Researcher: The binder covers an exposed strand and the adjoining loop on an arrestin-like N-terminal domain-containing protein from Caenorhabditis briggsae.

The target sequence is: MTECLIHYDRDVYHAGDSVTGVAILTITKDVRARNVKVICIAEKGFIPRKARGGTRVLPMFEDYIVPWKAENGFNKITVGEYRFPFNFQLPQNSHNSYYHRGDGYMQYYVNVKVNRPLRWDFAKRKLFRVVSPPTNSPSIFPSTTAQPPRYTSTASLHQPPSYSSVDGTPPPAYQA

The starting 65-residue minibinder is: NNILKDRKLKIIREYKNGKYIKLKLEVIDKDGDIISIKRKEPLTEKEAEEFIKEAIEIFEKILEQ

Co-folded model of the target and the binder:
């Protein structure tokens, strides 16, 4: 049995930040594997306003590490807890996370993938948010009631619906 | 226990040249994150049905404990 936990060091990130955290893989029975990858992904999707043509996905950024790899006839991840720290540099021009039904989305996640020699691979992914920092005008302080502008106005961060990729249930966050 | 009922099972298929070239199942785990099981190689319809059944059983075991 395989359990995976993805922990981010921050609640939110900004463009140009290092996305830091740890992937924790708990193995309760030996698992035959080729490698484990920890992959940082940014993707942009277009959701047509009219329900034609389905969602189109544009990959914006990907980086990865391979913290575990089979070698010299040793191809089992043995029982234990494996901690895989990660540090992924976001581009300076990274877009803010958003979701706007009928328009599109920008989402970020870390995907932990166990690449097995069997017929299937296991993976877990956890979203993280990229937002604008609160606006601080250090030379201009409004009154004590001042608040930074809200940067995102449209959407919670959750899995967008997909018309073109699914046979079966809609994306889990659909019911929000 | 209808573990998968509450976990929003999603099946992702891509079909080309008479075979499923992409077949992935996804569910939400107890942390609200997405776990997935993906087939790497093209499958016939019969092989795809067997894989979906196997993947569902694996998810049930993961989510029970």
């Amino acid at each position: 049995m395989t359990e995976c936990l993805i922990h981010y060091d921050r609640d939110v990130y900004h463009a140009g930040d290092s996305v830091t955290g740890v992937a924790i893989l708990t193995i309760t029975k030996d698992v035959r594997a080729r490698n484990v990858k920890v992959i940082c992904i940014a993707e942009k999707g277009f959701i047509p306003r009219k329900a034609r043509g389905g969602t189109r996905v544009l990959p914006m950024f990907e980086d990865y590490i391979v913290p575990w790899k089979a070698e010299n006839g040793f191809n089992k991840i043995t029982v234990g807890e494996y901690r895989f720290p990660f540090n992924f540099q976001l581009p300076q021009n990274s877009h803010n996370s958003y979701y706007h039904r009928g328009d599109g989305y920008m989402q970020y996640y870390v995907n932990v993938k166990v690449n097995r020699p069997l017929r299937w691979d296991f993976a877990k992914r956890k979203l993280f948010r990229v937002v604008s920092p609160p606006t601080n005008s250090p030379s201009i302080f409004p009154s004590t009631t001042a608040q930074p502008p809200r940067y995102t106005s449209t959407a919670s961060l959750h899995q967008p619906p997909s018309y073109s990729s699914v046979d079966g249930t809609p994306p889990p966050a659909y019911q929000a | 226990n209808n573990i998968l009922k509450d976990r929003k099972l999603k099946i992702i298929r891509e079909y080309k040249n008479g075979k499923y070239i992409k077949l992935k199942l996804e569910v939400i785990d107890k942390d609200g994150d997405i776990i997935s099981i993906k087939r790497k190689e093209p499958l016939t319809e019969k092989e795809a049905e067997e894989f979906i059944k196997e993947a569902i059983e694996i998810f049930e075991k993961i989510l029970e404990q």

How do they meet?

Modeller: All structures and binding changes here are computed, and none is confirmed by measurement. The binder's third strand pairs with the target backbone at Asp121, Ala123 and Arg125. Acidic binder residues meet the target's Lys124, Arg125 and Lys126, while hydrophobic ones cover its Trp120 and Phe122. Each trial alters the parent sequence, meaning the best design so far.

Researcher: Could K8W give the binder a tighter hold on the target?

Modeller: No, a far looser hold is predicted. The binder's Lys8 sits in a loop with no lasting target contact, and with tryptophan there the complex has no reliable pose. The contacts do not explain why.

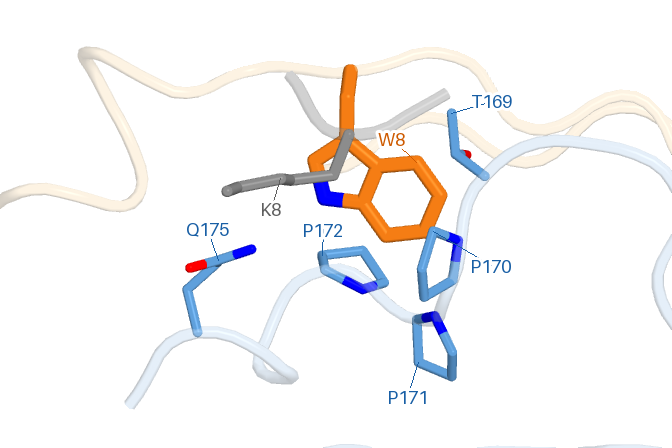
K8W on the parent's pose near target Thr169, Pro170 and Pro171, with the old side chain gray, the new one orange and target residues blue. Dashes in these pictures mark polar contacts in a single prediction; the description keeps to bonds found in a majority of the models.

Researcher: Compare S36F with the parent sequence: which binds more tightly?

Modeller: The parent is predicted to, by a wide margin. Ser36, in the binder's third strand, shares a backbone hydrogen bond with the target's Ala123. The variant finds no convincing placement, perhaps because a bulky ring crowds the paired strands.

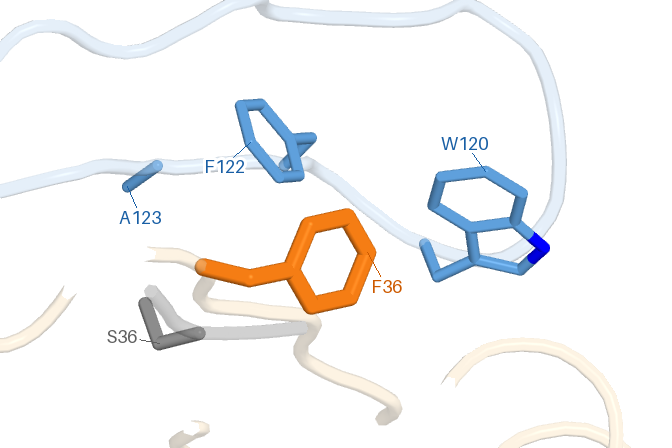
S36F on the parent's pose, with target Trp120, Phe122 and Ala123.

Researcher: How would you classify the effect of I37T on binding?

Modeller: A large predicted decrease. Ile37, on that same strand, rests against the target's Trp120, whereas the threonine variant has no dependable pose. Threonine is also branched but is smaller and polar, so it probably covers the aromatic ring poorly.

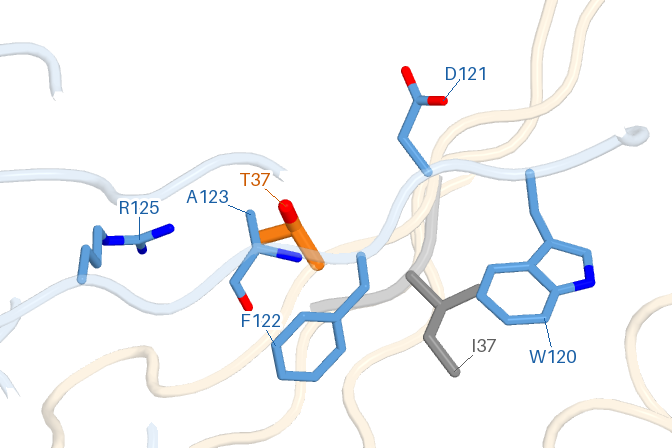
I37T on the parent's pose, with target Trp120, Phe122 and Ala123.

Researcher: Could L9F tighten the hold?

Modeller: No, the modelled hold is looser. The binder's loop residue Leu9 has no regular contact with the target. Phenylalanine only grazes the target's Tyr163 and Ser164, and the binder moves. Such glancing contact apparently offers little.

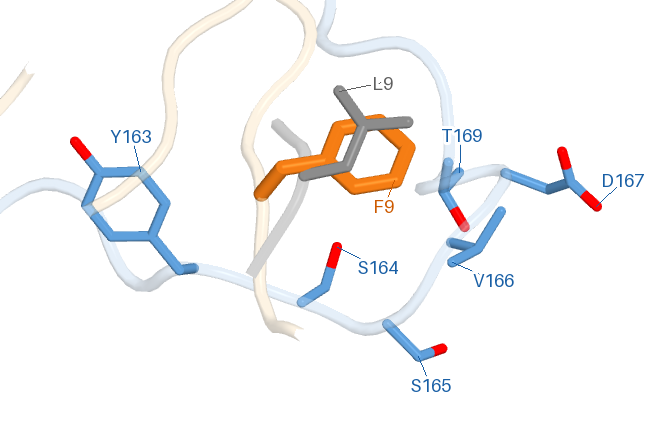
L9F, with target Tyr163, Ser164 and Ser165.

Researcher: Which binds more tightly, I12T or the parent sequence?

Modeller: The parent, by far, in the prediction. Ile12 lies in the binder's first strand without persistent target contacts, yet threonine leaves the placement uncertain. Isoleucine may support the binder's own fold, though the contacts cannot show that.

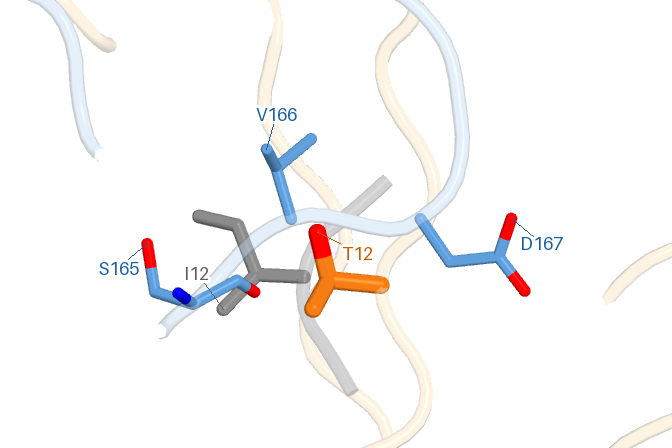
I12T on the parent's pose, with target Ser165, Val166 and Asp167.

Researcher: Does R39S increase binding, decrease it or leave it unchanged?

Modeller: Predicted binding increases. Arg39, in the binder's third strand, hydrogen-bonds to the backbone of the target's Arg119 and lies against that residue, bringing positive charges together. Serine only brushes Arg119 and Trp120. The pose adjusts, and the binder's Lys40 gains a backbone hydrogen bond with Arg119 and packing against both residues. A small, neutral side chain plausibly relieves repulsion and lets its neighbour settle in. R39S joins the parent sequence.

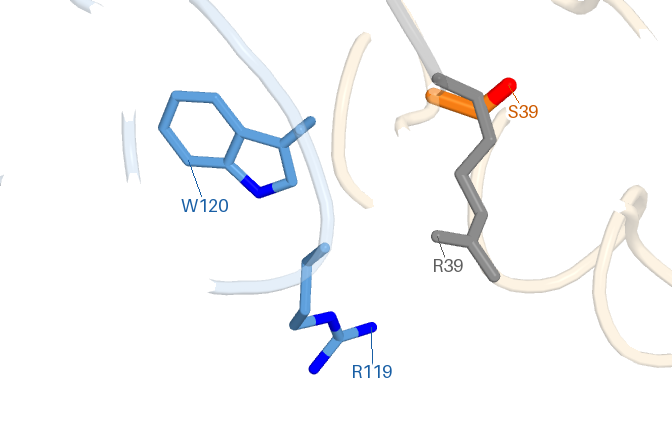
R39S, with target Arg119 and Trp120.

Researcher: Could E64S give a tighter hold?

Modeller: No, the predicted hold stays similar. Position 64 is in the binder's tail, where neither glutamate nor serine keeps contact with the target. Although the pose changes, the swap brings no advantage and is dropped.

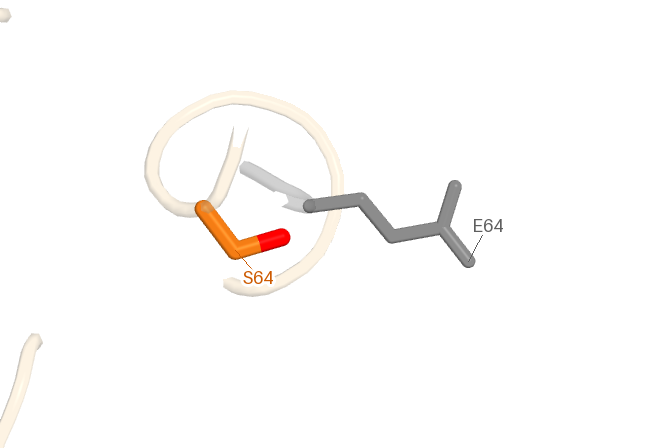
E64S, with no target residue close enough to be drawn.

Researcher: Compare K8W on this background with the parent sequence: which binds more tightly?

Modeller: The parent is expected to, by a large margin. The binder repositions, but neither lysine nor tryptophan at this loop site engages the target consistently. The swap fares badly on both backgrounds, for reasons the contacts leave open.

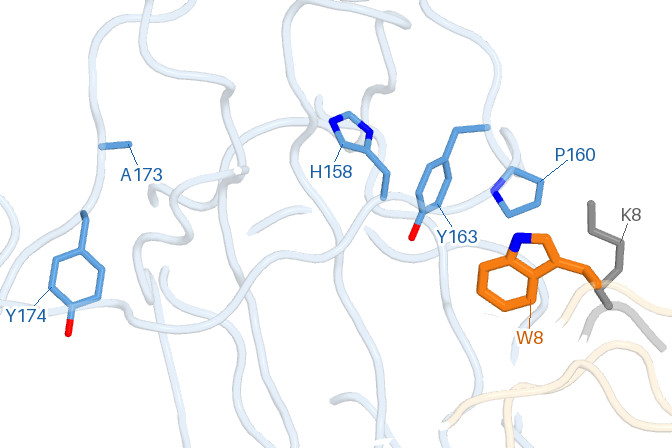
K8W, with target His158, Pro160 and Tyr163.

Researcher: How would you classify K40F?

Modeller: Computed binding decreases sharply. Lys40, in the loop after the binder's third strand, packs along the target from Arg116 to Asp121. It hydrogen-bonds to Asn115 and the backbones of Arg116 and Arg119, and forms a salt bridge with Asp121. With phenylalanine, no trustworthy pose emerges. A rigid, uncharged ring seems ill suited to a site occupied by a flexible chain with a charged tip.

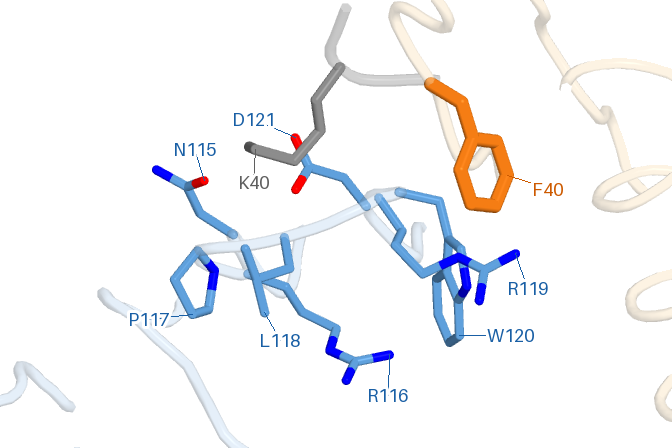
K40F on the parent's pose, with the target stretch from Asn115 to Asp121.

Researcher: Could K40S strengthen the hold?

Modeller: No, a looser hold is predicted, though the loss is smaller than with phenylalanine. Serine hydrogen-bonds to the backbone of the target's Arg119 but gives up lysine's salt bridge, packing and bonds to Asn115 and Arg116. As the pose moves, the binder's Ile62 also leaves the target's Phe122. Serine is probably too short to span the site.

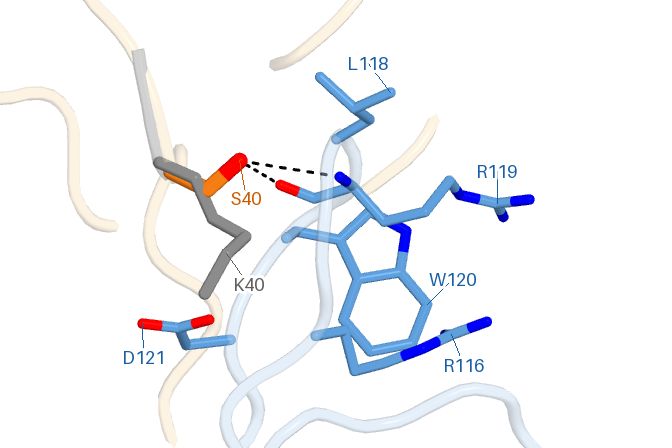
K40S, with the old binder laid onto the new pose beside target Arg116, Arg119 and Asp121.

Researcher: Which binds more tightly, K38D or the parent sequence?

Modeller: Neither; they look equivalent in the prediction. Lysine and aspartate at this third-strand position make the same backbone hydrogen bond with the target's Asp121, which may be why reversing the charge is tolerated. The binder shifts and its Ile37 gains contact with the target's Phe122, without overall benefit. The parent keeps Lys38.

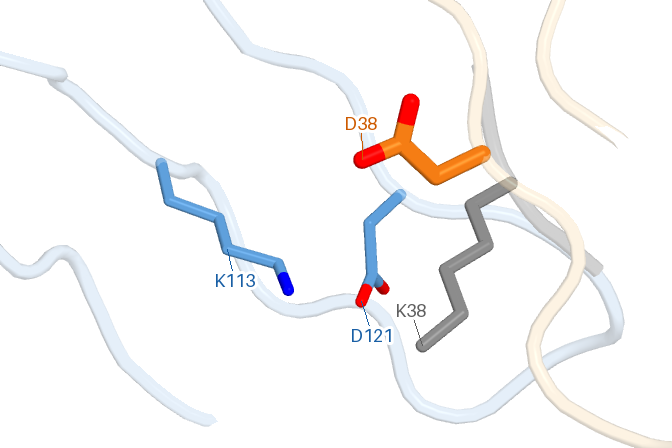
K38D, with target Lys113 and Asp121.

Researcher: Is binding increased, decreased or unchanged with S39D?

Modeller: Greatly decreased, as modelled. The binder's Ser39 lightly touches the target's Arg119 and Trp120, while aspartate yields no credible pose. One might expect it to attract Arg119, so simple charge matching cannot explain this position. Since serine outdoes both arginine and aspartate, being small and neutral may be what counts.

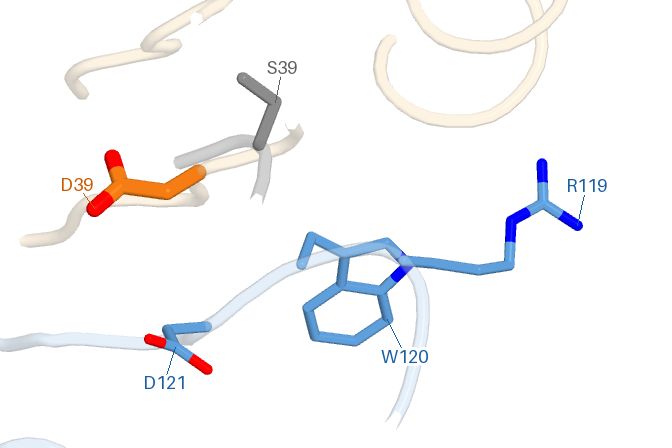
S39D on the parent's pose, with target Arg119, Trp120 and Asp121.

Researcher: Could K40R give the binder a tighter hold?

Modeller: No, the predicted hold is much looser. Arginine keeps the salt bridge with the target's Asp121 and the backbone bonds to Arg116 and Arg119. However, it loses the Asn115 hydrogen bond and the packing against Arg116, Pro117, Leu118 and Trp120, and it sits near the target's positive Arg34. Charge alone is not enough; lysine's slimmer tip probably fits better.

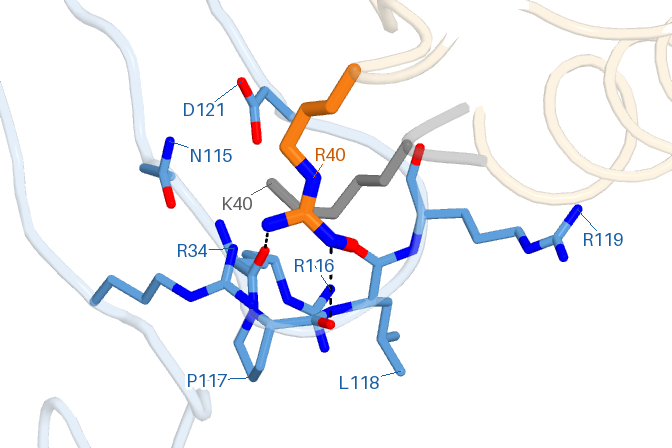
K40R, with target Arg34, Asn115, Arg119 and Asp121.

Researcher: Compare F51Y with the parent sequence: which binds more tightly?

Modeller: Neither has a clear predicted edge. From the binder's helix, both rings lie against the target's Trp120, and tyrosine's hydroxyl adds no new target contact. The shared aromatic surface seems to be what matters, and Phe51 stays.

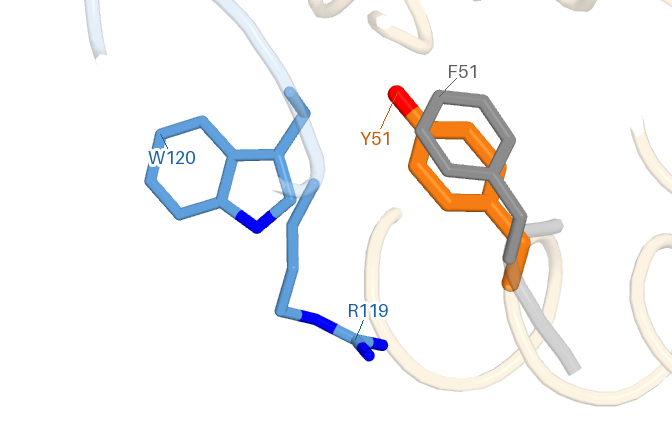
F51Y, with target Arg119 and Trp120.

Researcher: How would you classify K61E?

Modeller: Predicted binding increases. Lys61, in the binder's helix, has no sustained target contact, while glutamate just reaches the target's Met1 and the pose shifts. Added negative charge may suit this largely basic surface, but so faint a contact does not establish the cause. K61E is carried forward.

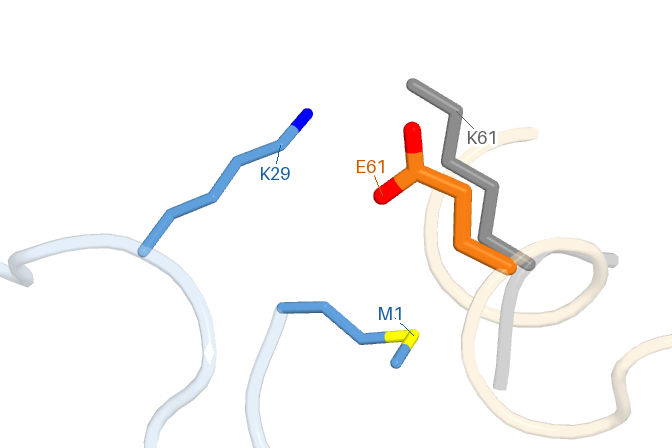
K61E, with target Met1 and Lys29.

Researcher: Which design is best overall?

Modeller: The one combining R39S and K61E. It is predicted to bind far better than the starting design, with a confidently modelled interface.

Its sequence is: NNILKDRKLKIIREYKNGKYIKLKLEVIDKDGDIISIKSKEPLTEKEAEEFIKEAIEIFEEILEQ

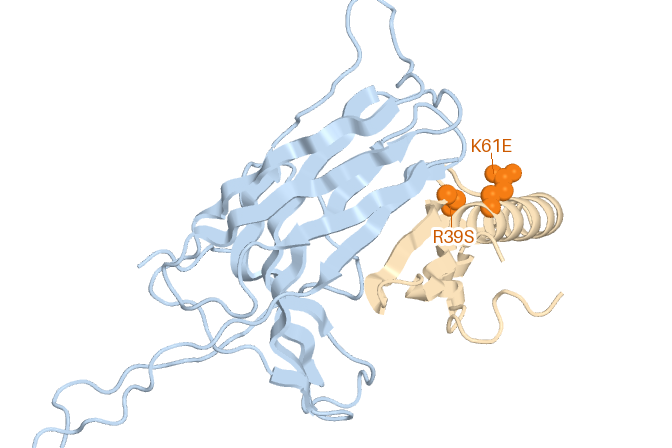
The whole final complex, with the target pale blue, the binder pale orange and the side chains changed from the start as orange spheres.

Researcher: What does this target want from a binder?

Modeller: The predictions favor a strand that pairs with the target backbone through binder residues 34, 36 and 38. The binder's Glu26, Asp29, Asp31 and Asp33 supply negative charge for the target's Lys124, Arg125 and Lys126. Target Trp120 takes hydrophobic cover from Ile37, Ile58 and an aromatic ring at 51, while Ile35 and Ile62 cover target Phe122. The binder's Glu54 adds a salt bridge to Arg119 and a hydrogen bond to Trp120.

Among the swaps tried, the predictions favor small, neutral serine at binder position 39, lysine specifically at 40 and glutamate at 61. They argue against a bulky ring at 36, threonine at 12 or 37, arginine or aspartate at 39, and aromatic swaps at loop positions 8 and 9.